The binder covered an exposed strand edge, the loop after it and part of the neighboring helix on an HPF/RaiA family ribosome-associated protein from Myxococcia. All structures and outcomes described here were predicted by computer, and none was tested in an experiment.

Target sequence: MMMPVQMTFRHVPLKDETFTLIQDLSGQLGRTWRDITRCHVVVDREQRRRRRRGRYRVRVLMSVPGRRLVADRERDHVGGEEALRATVLDAFDAAARLLADDHDRRIAARGAGRRRQDEASPVRAVPIIPEQAPCAWP

Starting minibinder, 66 residues: LSEDSDVSLLIEQVGDFTIITGTLSVNKGGGILSRSFRAIGPSSENIAEEVLKFVDEAMEELEKEQ

Predicted starting complex, target first:
Amino acid sequence: MMMPVQMTFRHVPLKDETFTLIQDLSGQLGRTWRDITRCHVVVDREQRRRRRRGRYRVRVLMSVPGRRLVADRERDHVGGEEALRATVLDAFDAAARLLADDHDRRIAARGAGRRRQDEASPVRAVPIIPEQAPCAWP
Amino acid sequence: LSEDSDVSLLIEQVGDFTIITGTLSVNKGGGILSRSFRAIGPSSENIAEEVLKFVDEAMEELEKEQ
């Protein structure tokens, strides 16, 4: 079963190579981290008016029970499609590291708390900030 | 090609089917033109190619409407 994936392309043409890359990377992420309930990938070409240079920016927003994790990477768009591909890879690599770190923190917190029998589900024990589900726009 | 545009896609799997829903928008001169769509196909097939073709055609139509 595939987790829901939202992709947003702002000021960037939607190309098959980019779509397939993001679909593959998000699929790998969801198979590795089963707690992710939704993934939203935002690909943007930011134009700064005073500097010459556009920049590609890729954000990977991951919803896990009780929290959201965000990976955010940028590169100069010099090189065009190769720069975009690299930015996507950078962002998903950062996302995987955030998920690994978050997992290690949750395991350490459970071990430091107490014996197993008083532990409720981590989702129930953690206050939820009134941030809405990942269907909100970035 | 579509520098003044936004494309947002939501990809979901329901049973044996993949559902892609999307919104396309183009910022032209005096406003924003937009169009929504939904594509449904068997999960055993790669419907991305058809979706991308549809998006290209829809963006061309939006750019012509002014």
């Amino acid at each position: 079963m595939m987790m829901p994936v939202q992709m947003t392309f702002r000021h960037v043409p939607l190309k098959d190579e980019t779509f397939t890359l993001i679909q593959d990377l998000s699929g790998q992420l969801g198979r590795t981290w089963r707690d992710i309930t939704r993934c939203h990938v935002v690909v943007d070409r930011e134009q700064r008016r005073r500097r010459r240079r556009g920049r590609y920016r890729v954000r990977v927003l991951m919803s896990v029970p009780g929290r959201r994790l965000v990976a955010d990477r940028e590169r100069d768009h010099v090189g065009g499609e190769e720069a975009l591909r690299a930015t996507v890879l950078d962002a998903f690599d950062a996302a995987a590291r955030l998920l690994a770190d978050d997992h290690d923190r949750r395991i350490a917190a459970r071990g430091a708390g107490r014996r197993r029998q008083d532990e409720a589900s981590p989702v129930r024990a953690v206050p939820i900030i009134p941030e809405q589900a990942p269907c909100a726009w970035p | 090609l579509s520098e003044d545009s936004d494309v947002s896609l939501l990809i979901e799997q329901v049973g044996d089917f993949t559902i892609i829903t999307g919104t396309l928008s183009v910022n032209k001169g005096g406003g924003i033109l937009s169009r929504s769509f939904r594509a449904i196909g068997p999960s055993s097939e790669n419907i991305a190619e058809e979706v991308l073709k549809f998006v290209d055609e829809a963006m061309e139509e939006l750019e012509k409407e002014q």

The binder's first strand paired with the target's edge, its Ser5, Val7, Leu9 and Ile11 making backbone hydrogen bonds to target His11, Phe9, Met7 and Val5, respectively. From the binder's helix, Ala48 rested on target Phe19, and Leu52 lay against target Leu14 and Asp16. This design was the first baseline, meaning the best design so far, from which each variant was made and against which it was judged. All mutations were in the binder.

Asp6Glu + Val7Ile, both in the first strand, was computed to be favorable. Asp6 had only leaned on target Arg10, whereas the longer Glu6 formed a salt bridge with it and also touched target Thr8. Ile7 kept the backbone bond to target Phe9 and, with one more methyl group than valine, reached target Leu14. Either gain could have mattered, and the pair became the baseline.

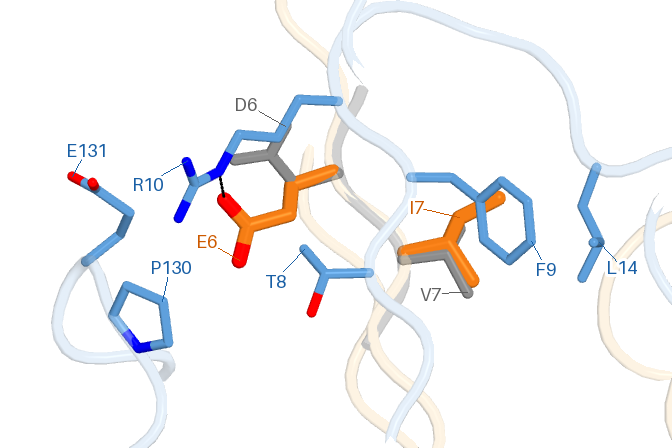
Asp6Glu + Val7Ile near target Thr8, Phe9, Arg10 and Leu14, with the old binder laid onto the new pose, old side chains in gray, new ones in orange and target residues in blue. The close-ups each come from a single predicted structure, whose polar contacts are dashed; some don't hold up in repeat predictions, and the text doesn't count them.

Phe37Met, in the third strand, was expected to hurt badly. Neither side chain had a lasting contact with the target, yet the binder shifted and its Leu52 lost a contact with target Phe19. The aromatic ring may have supported the binder's own core in a way that flexible methionine could not. Phe37 stayed.

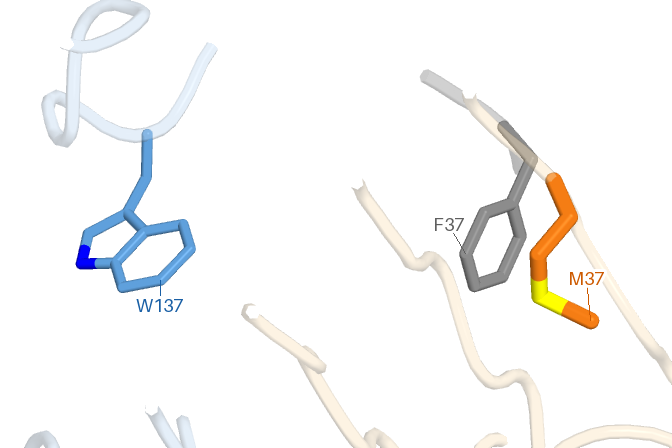
Phe37Met, shown with target Trp137.

Leu1Trp, at the binder's N-terminus, was computed to be unfavorable and was dropped. Leucine had touched target Pro13, and tryptophan spread over target Val12 as well. However, the binder moved, again parting its Leu52 from target Phe19. The extra contact at the rim apparently did not make up for the altered fit.

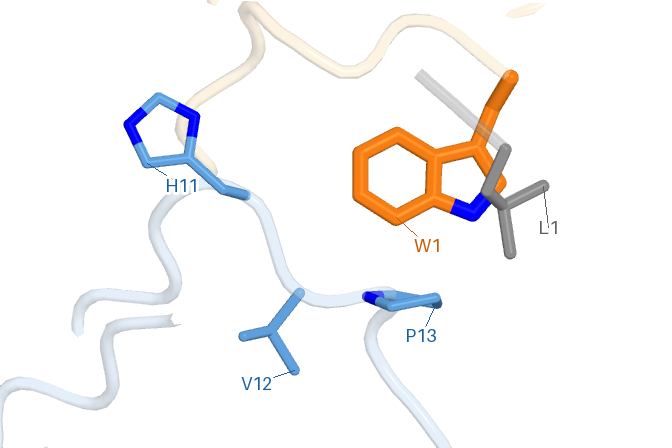
Leu1Trp beside target His11, Val12 and Pro13.

For Ile7Tyr + Leu10Trp, the computed result was strongly unfavorable. In the baseline, these first-strand positions lay against target Leu14 and Gln6, respectively. The variant could not be placed reliably on the target, so its contacts were unknown. One or both aromatic rings may have been too bulky for the paired strands, and neither was kept.

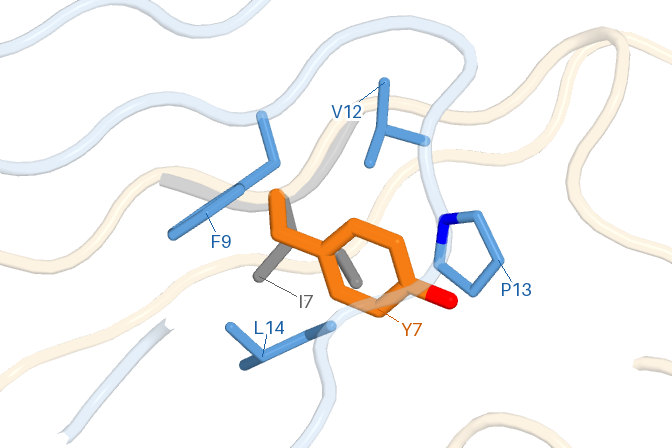
Ile7Tyr with target Phe9, Val12, Pro13 and Leu14.

Ile7Val + Ser36Thr was expected to hurt and was set aside. Valine preserved the backbone bond to target Phe9 but no longer reached target Leu14. The binder also shifted, its Leu52 trading target Phe19 for Lys15. Position 36, in the third strand, had no stable hold on the target in either form. The shorter side chain at position 7 was therefore the likelier cause, although it was not tested alone.

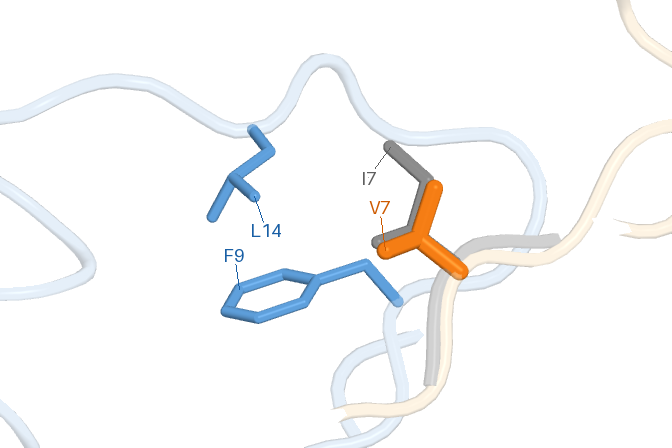
Ile7Val next to target Phe9 and Leu14.

Ser36Pro + Asp56Leu was computed to be highly unfavorable. Neither position engaged the target steadily before or after, so the contacts offered no explanation. Proline lacks a backbone amide hydrogen and may have disrupted the third strand, while leucine removed a charge from the helix. The baseline stood.

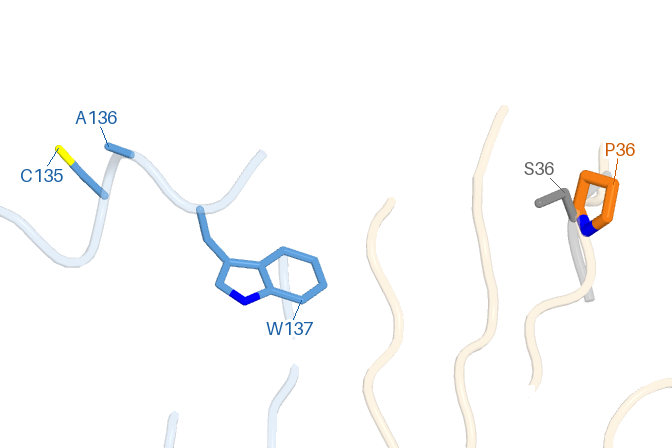
Ser36Pro, shown with target Cys135, Ala136 and Trp137.

Ala48Lys, in the binder's helix, was expected to help. Alanine had touched only target Phe19. As the pose adjusted, lysine kept that contact, lay along target Asp16 in a salt bridge and formed a hydrogen bond to target Thr20. Its long hydrocarbon stem and charged tip seemed well matched to a helix face with an aromatic ring beside acidic and polar groups. This variant became the baseline.

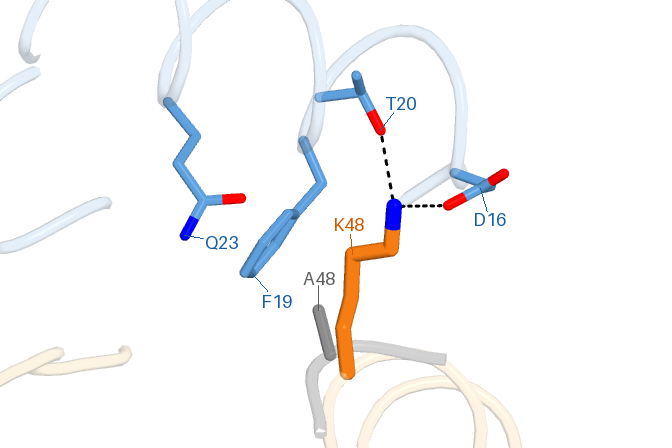
Ala48Lys facing target Asp16, Phe19, Thr20 and Gln23.

Gln13Pro + Glu45Ser was computed to be about neutral and was not adopted. Proline, toward the end of the first strand, rested on target Met2 as glutamine had. Helix position 45 made no persistent target contact with either residue, so the interface changed little.

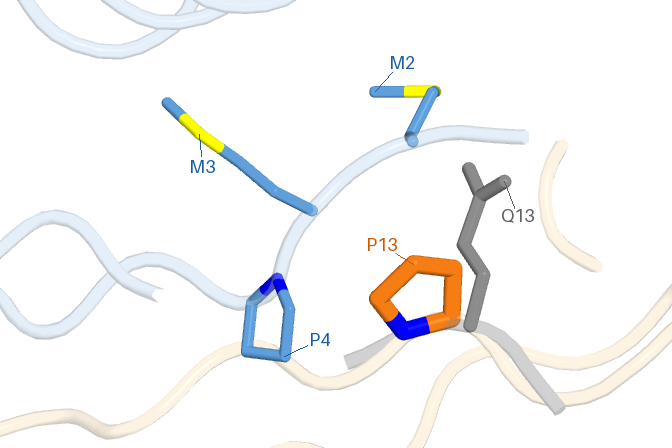
Gln13Pro near target Met2, Met3 and Pro4.

With Leu1Gln + Ile32Trp, the computed change was favorable. Both positions were in loops, and neither held a steady target contact before or after, since Leu1 no longer sat on target Pro13 in this baseline. The contacts did not account for the gain, and it could not be assigned to either mutation. Both were carried into the new baseline.

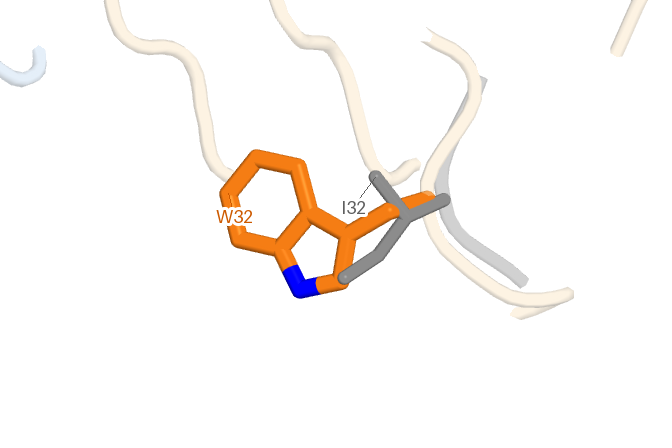
Ile32Trp, with no target residue near enough to be drawn.

Leu52Asn, in the helix, was expected to hurt severely. Leucine had lain across target Leu14 and Asp16, whereas asparagine offered only a hydrogen bond to Asp16. Binder Val55 also came away from target Leu14, although binder Ile7 gained contact with target Phe9. A small polar amide was probably a poor substitute for nonpolar cover over Leu14, and Leu52 was retained.

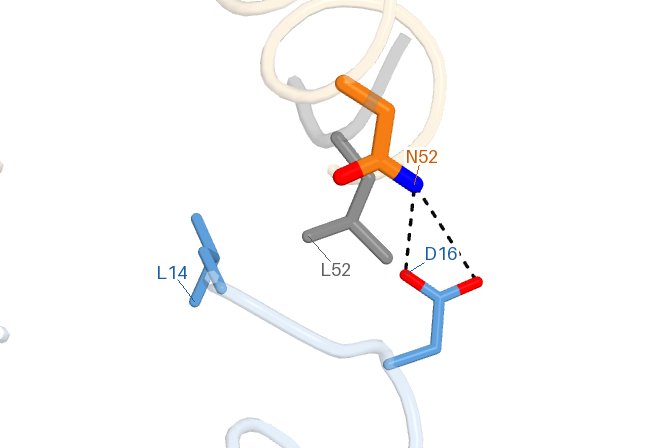
Leu52Asn beside target Leu14 and Asp16.

Ser5Asp + Met59Asp was computed to be unfavorable and was discarded. Asp5 kept the strand pairing with target His11 and added a hydrogen bond to that residue's backbone. Helix position 59 had no steady target contact in either form. Elsewhere, packing was lost between binder Ser8 and target Thr8, and between binder Val55 and target Leu14. A charge in place of methionine may have unsettled the binder's helix.

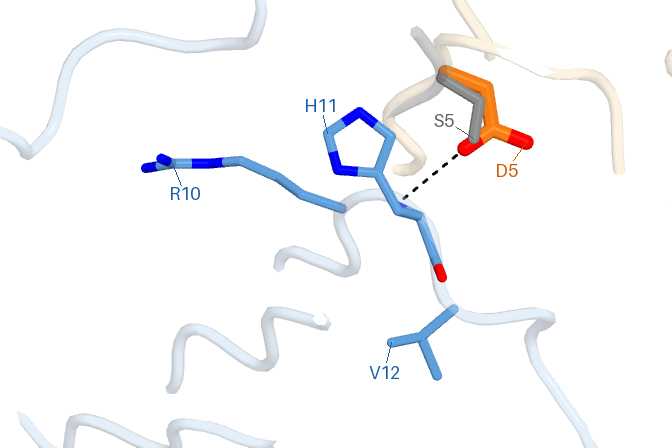
Ser5Asp with target Arg10, His11 and Val12.

Ser5Asp + Leu52Phe was expected neither to help nor to hurt, and the baseline remained. Asp5 again bonded to the backbone of target His11 and also lay against that residue. Phe52 kept leucine's contacts with target Leu14 and Asp16 and extended to Phe19, while binder Lys48 lost its packing against Asp16. Position 52 thus appeared to accept a larger hydrophobic residue far more readily than a small polar one.

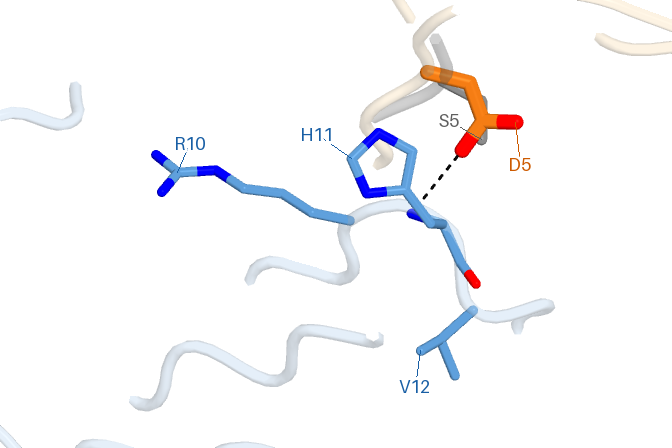
Ser5Asp near target Arg10, His11 and Val12.

On its own, Ser5Asp was computed to be essentially neutral, so serine stayed. The added hydrogen bond and packing at target His11 brought no evident benefit, perhaps because aspartate had to give up contact with water to make them. This result pointed to Met59Asp as the probable liability in the earlier pair.

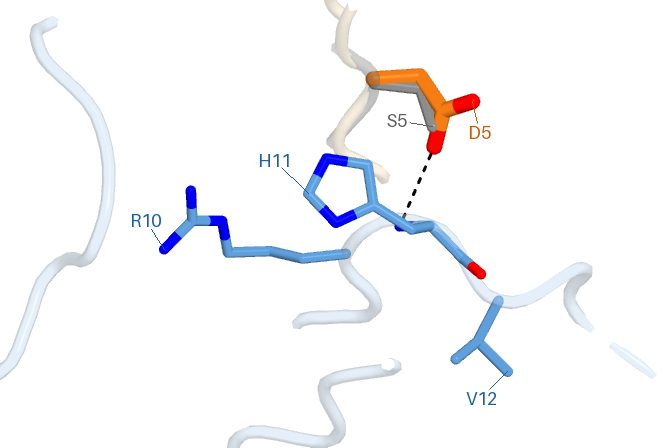
Ser5Asp by target Arg10, His11 and Val12, with the old binder laid onto the new pose.

Ser5Asp + Glu6Thr made little computed difference and was not kept. Asp5 bonded to target His11 as before. Thr6 only grazed target Thr8, Phe9 and Arg10, giving up glutamate's packing and its salt bridge to Arg10. That bridge therefore seemed dispensable in this baseline, as ion pairs on a protein surface often are.

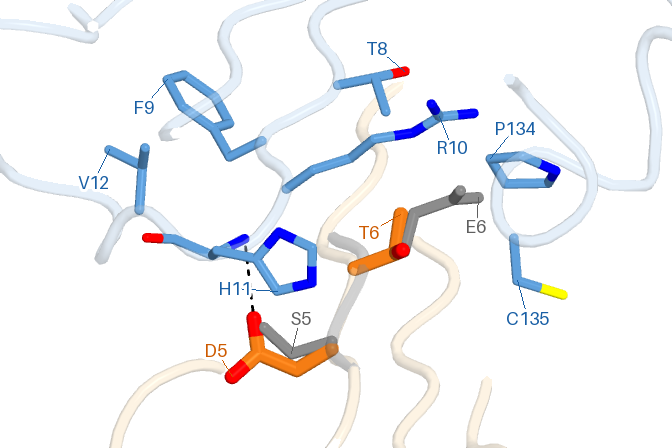
Ser5Asp + Glu6Thr along target Thr8 through Val12, with the old binder overlaid on the new pose.

Glu3Tyr + Ser5Gln was expected to have no appreciable effect, leaving the baseline in place. In the N-terminal loop, tyrosine merely brushed target His11, as glutamate had. Gln5 kept the backbone bond to His11 and added side-chain contact. The backbone bond, common to serine, aspartate and glutamine, looked like the main contribution of position 5.

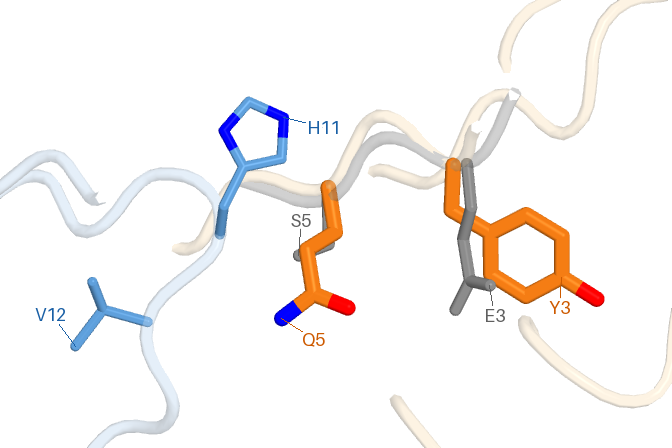
Glu3Tyr + Ser5Gln near target His11 and Val12.

For Ser5Asp + Glu6Ser, the computed outcome was roughly neutral, and neither mutation was carried forward. Asp5 bonded to and rested against target His11, while the short Ser6 made only glancing contact with target Thr8, Phe9 and Arg10. As with threonine, losing the salt bridge had no clear cost.

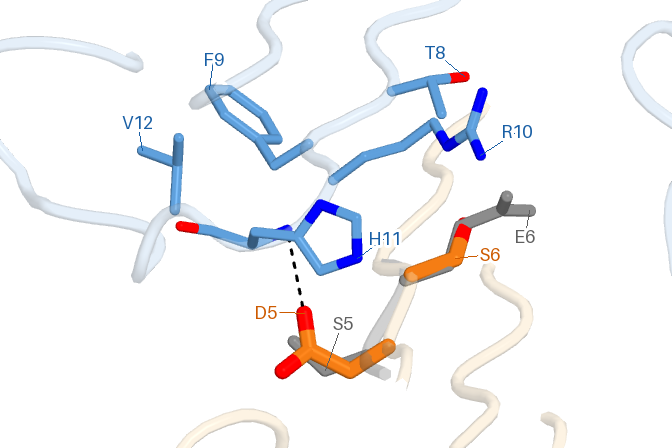
Ser5Asp + Glu6Ser alongside target Thr8 through Val12.

Ile7Leu + Ser8Pro was computed to be very unfavorable and was rejected. Leu7 retained both the backbone bond to target Phe9 and the contact with target Leu14. Ser8 had made hydrogen bonds to target Gln6 and Thr8, but proline scarcely met that strand. Binder Asp4 also lost its hydrogen bond to target His11, and binder Val55 left target Leu14. New contacts from binder Leu9 and Leu52 to target Phe9 and Lys15, respectively, did not compensate. Proline was the likelier cause, since it removed a hydroxyl and constrained the backbone in the middle of the pairing strand.

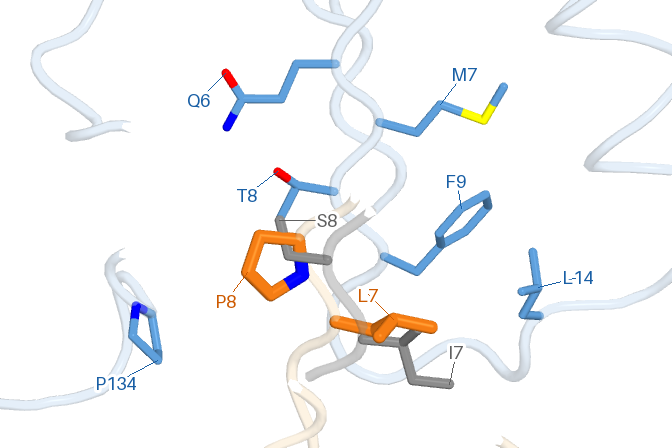
Ile7Leu + Ser8Pro with target Gln6 through Phe9 and Leu14, the old binder laid onto the new pose.

Glu6Ile + Leu10Val was expected to leave binding about the same, and the baseline held. Ile6 lay against target Arg10 without a salt bridge and lost the contact with target Thr8. Val10 touched target Gln6 as leucine had. Both new residues are beta-branched and generally suit strands, which may explain why they were tolerated.

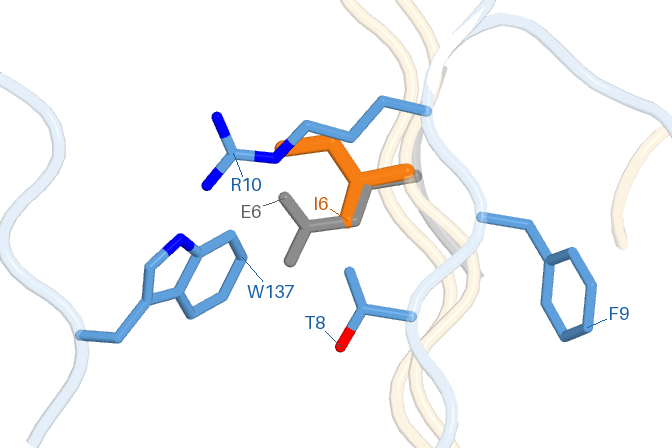
Glu6Ile with target Thr8, Phe9, Arg10 and Trp137.

Glu3His + Val55Ile was computed to be neither favorable nor unfavorable and was not adopted. His3, like glutamate, only skimmed target His11. In the helix, Ile55 touched target Leu14 more lightly than valine had, despite its larger size. This suggested that the loss of Val55 packing did not by itself explain the earlier unfavorable variants.

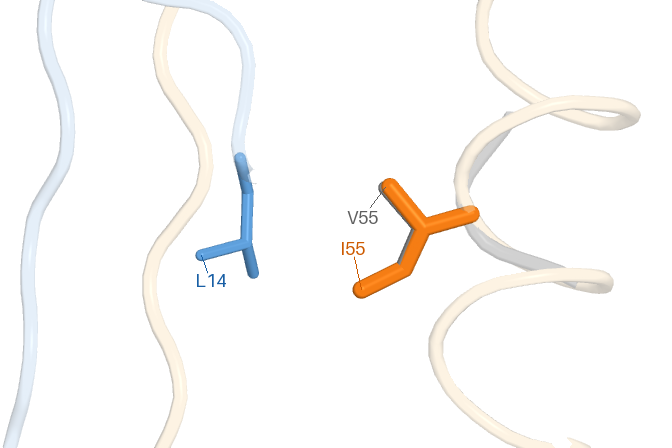
Val55Ile beside target Leu14.

The best design overall carried Leu1Gln + Asp6Glu + Val7Ile + Ile32Trp + Ala48Lys. It was computed to be far more favorable than the start, and its interface was predicted with confidence.

Final sequence: QSEDSEISLLIEQVGDFTIITGTLSVNKGGGWLSRSFRAIGPSSENIKEEVLKFVDEAMEELEKEQ

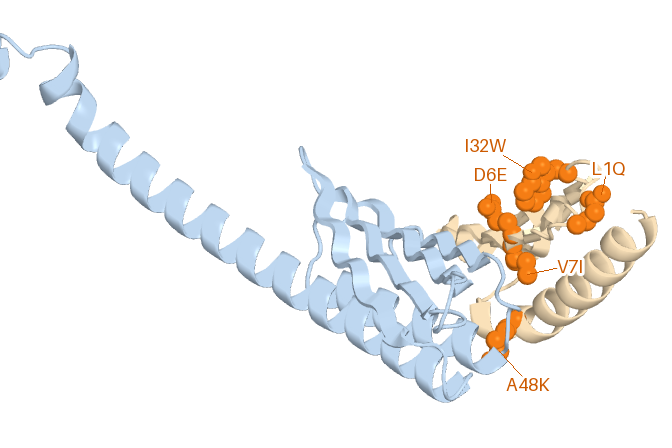
The whole final complex, with the target in pale blue, the binder in pale orange and the side chains that differ from the start as orange spheres.

The predictions favored a binder that paired a regular strand with the target's edge, through backbone bonds from positions 5, 7, 9 and 11 to target His11, Phe9, Met7 and Val5, with binder Ser8 bonding to target Gln6 and Thr8. They also favored nonpolar cover over target Leu14, supplied by binder Ile7, Leu52 and Val55, and the best design covered target Phe19 with binder Leu9, Ile11 and Ile20. Position 7 appeared to suit an aliphatic side chain long enough to reach Leu14, and position 52 a sizable hydrophobic one, either leucine or phenylalanine. The clearest single gain was lysine at position 48, which spanned target Asp16, Phe19 and Thr20. Binder positions 3, 5 and 6 accepted varied side chains, and the salt bridge to target Arg10 seemed optional.

The predictions went against asparagine at binder position 52, tryptophan at position 1 and methionine in place of Phe37. On the less certain evidence of paired mutations, they also went against proline at positions 8 and 36, large aromatics at 7 and 10 together, and aspartate at 59. Several of these sites had no steady target contact, which suggested that preserving the fold behind the strand and helix mattered along with the contacts themselves.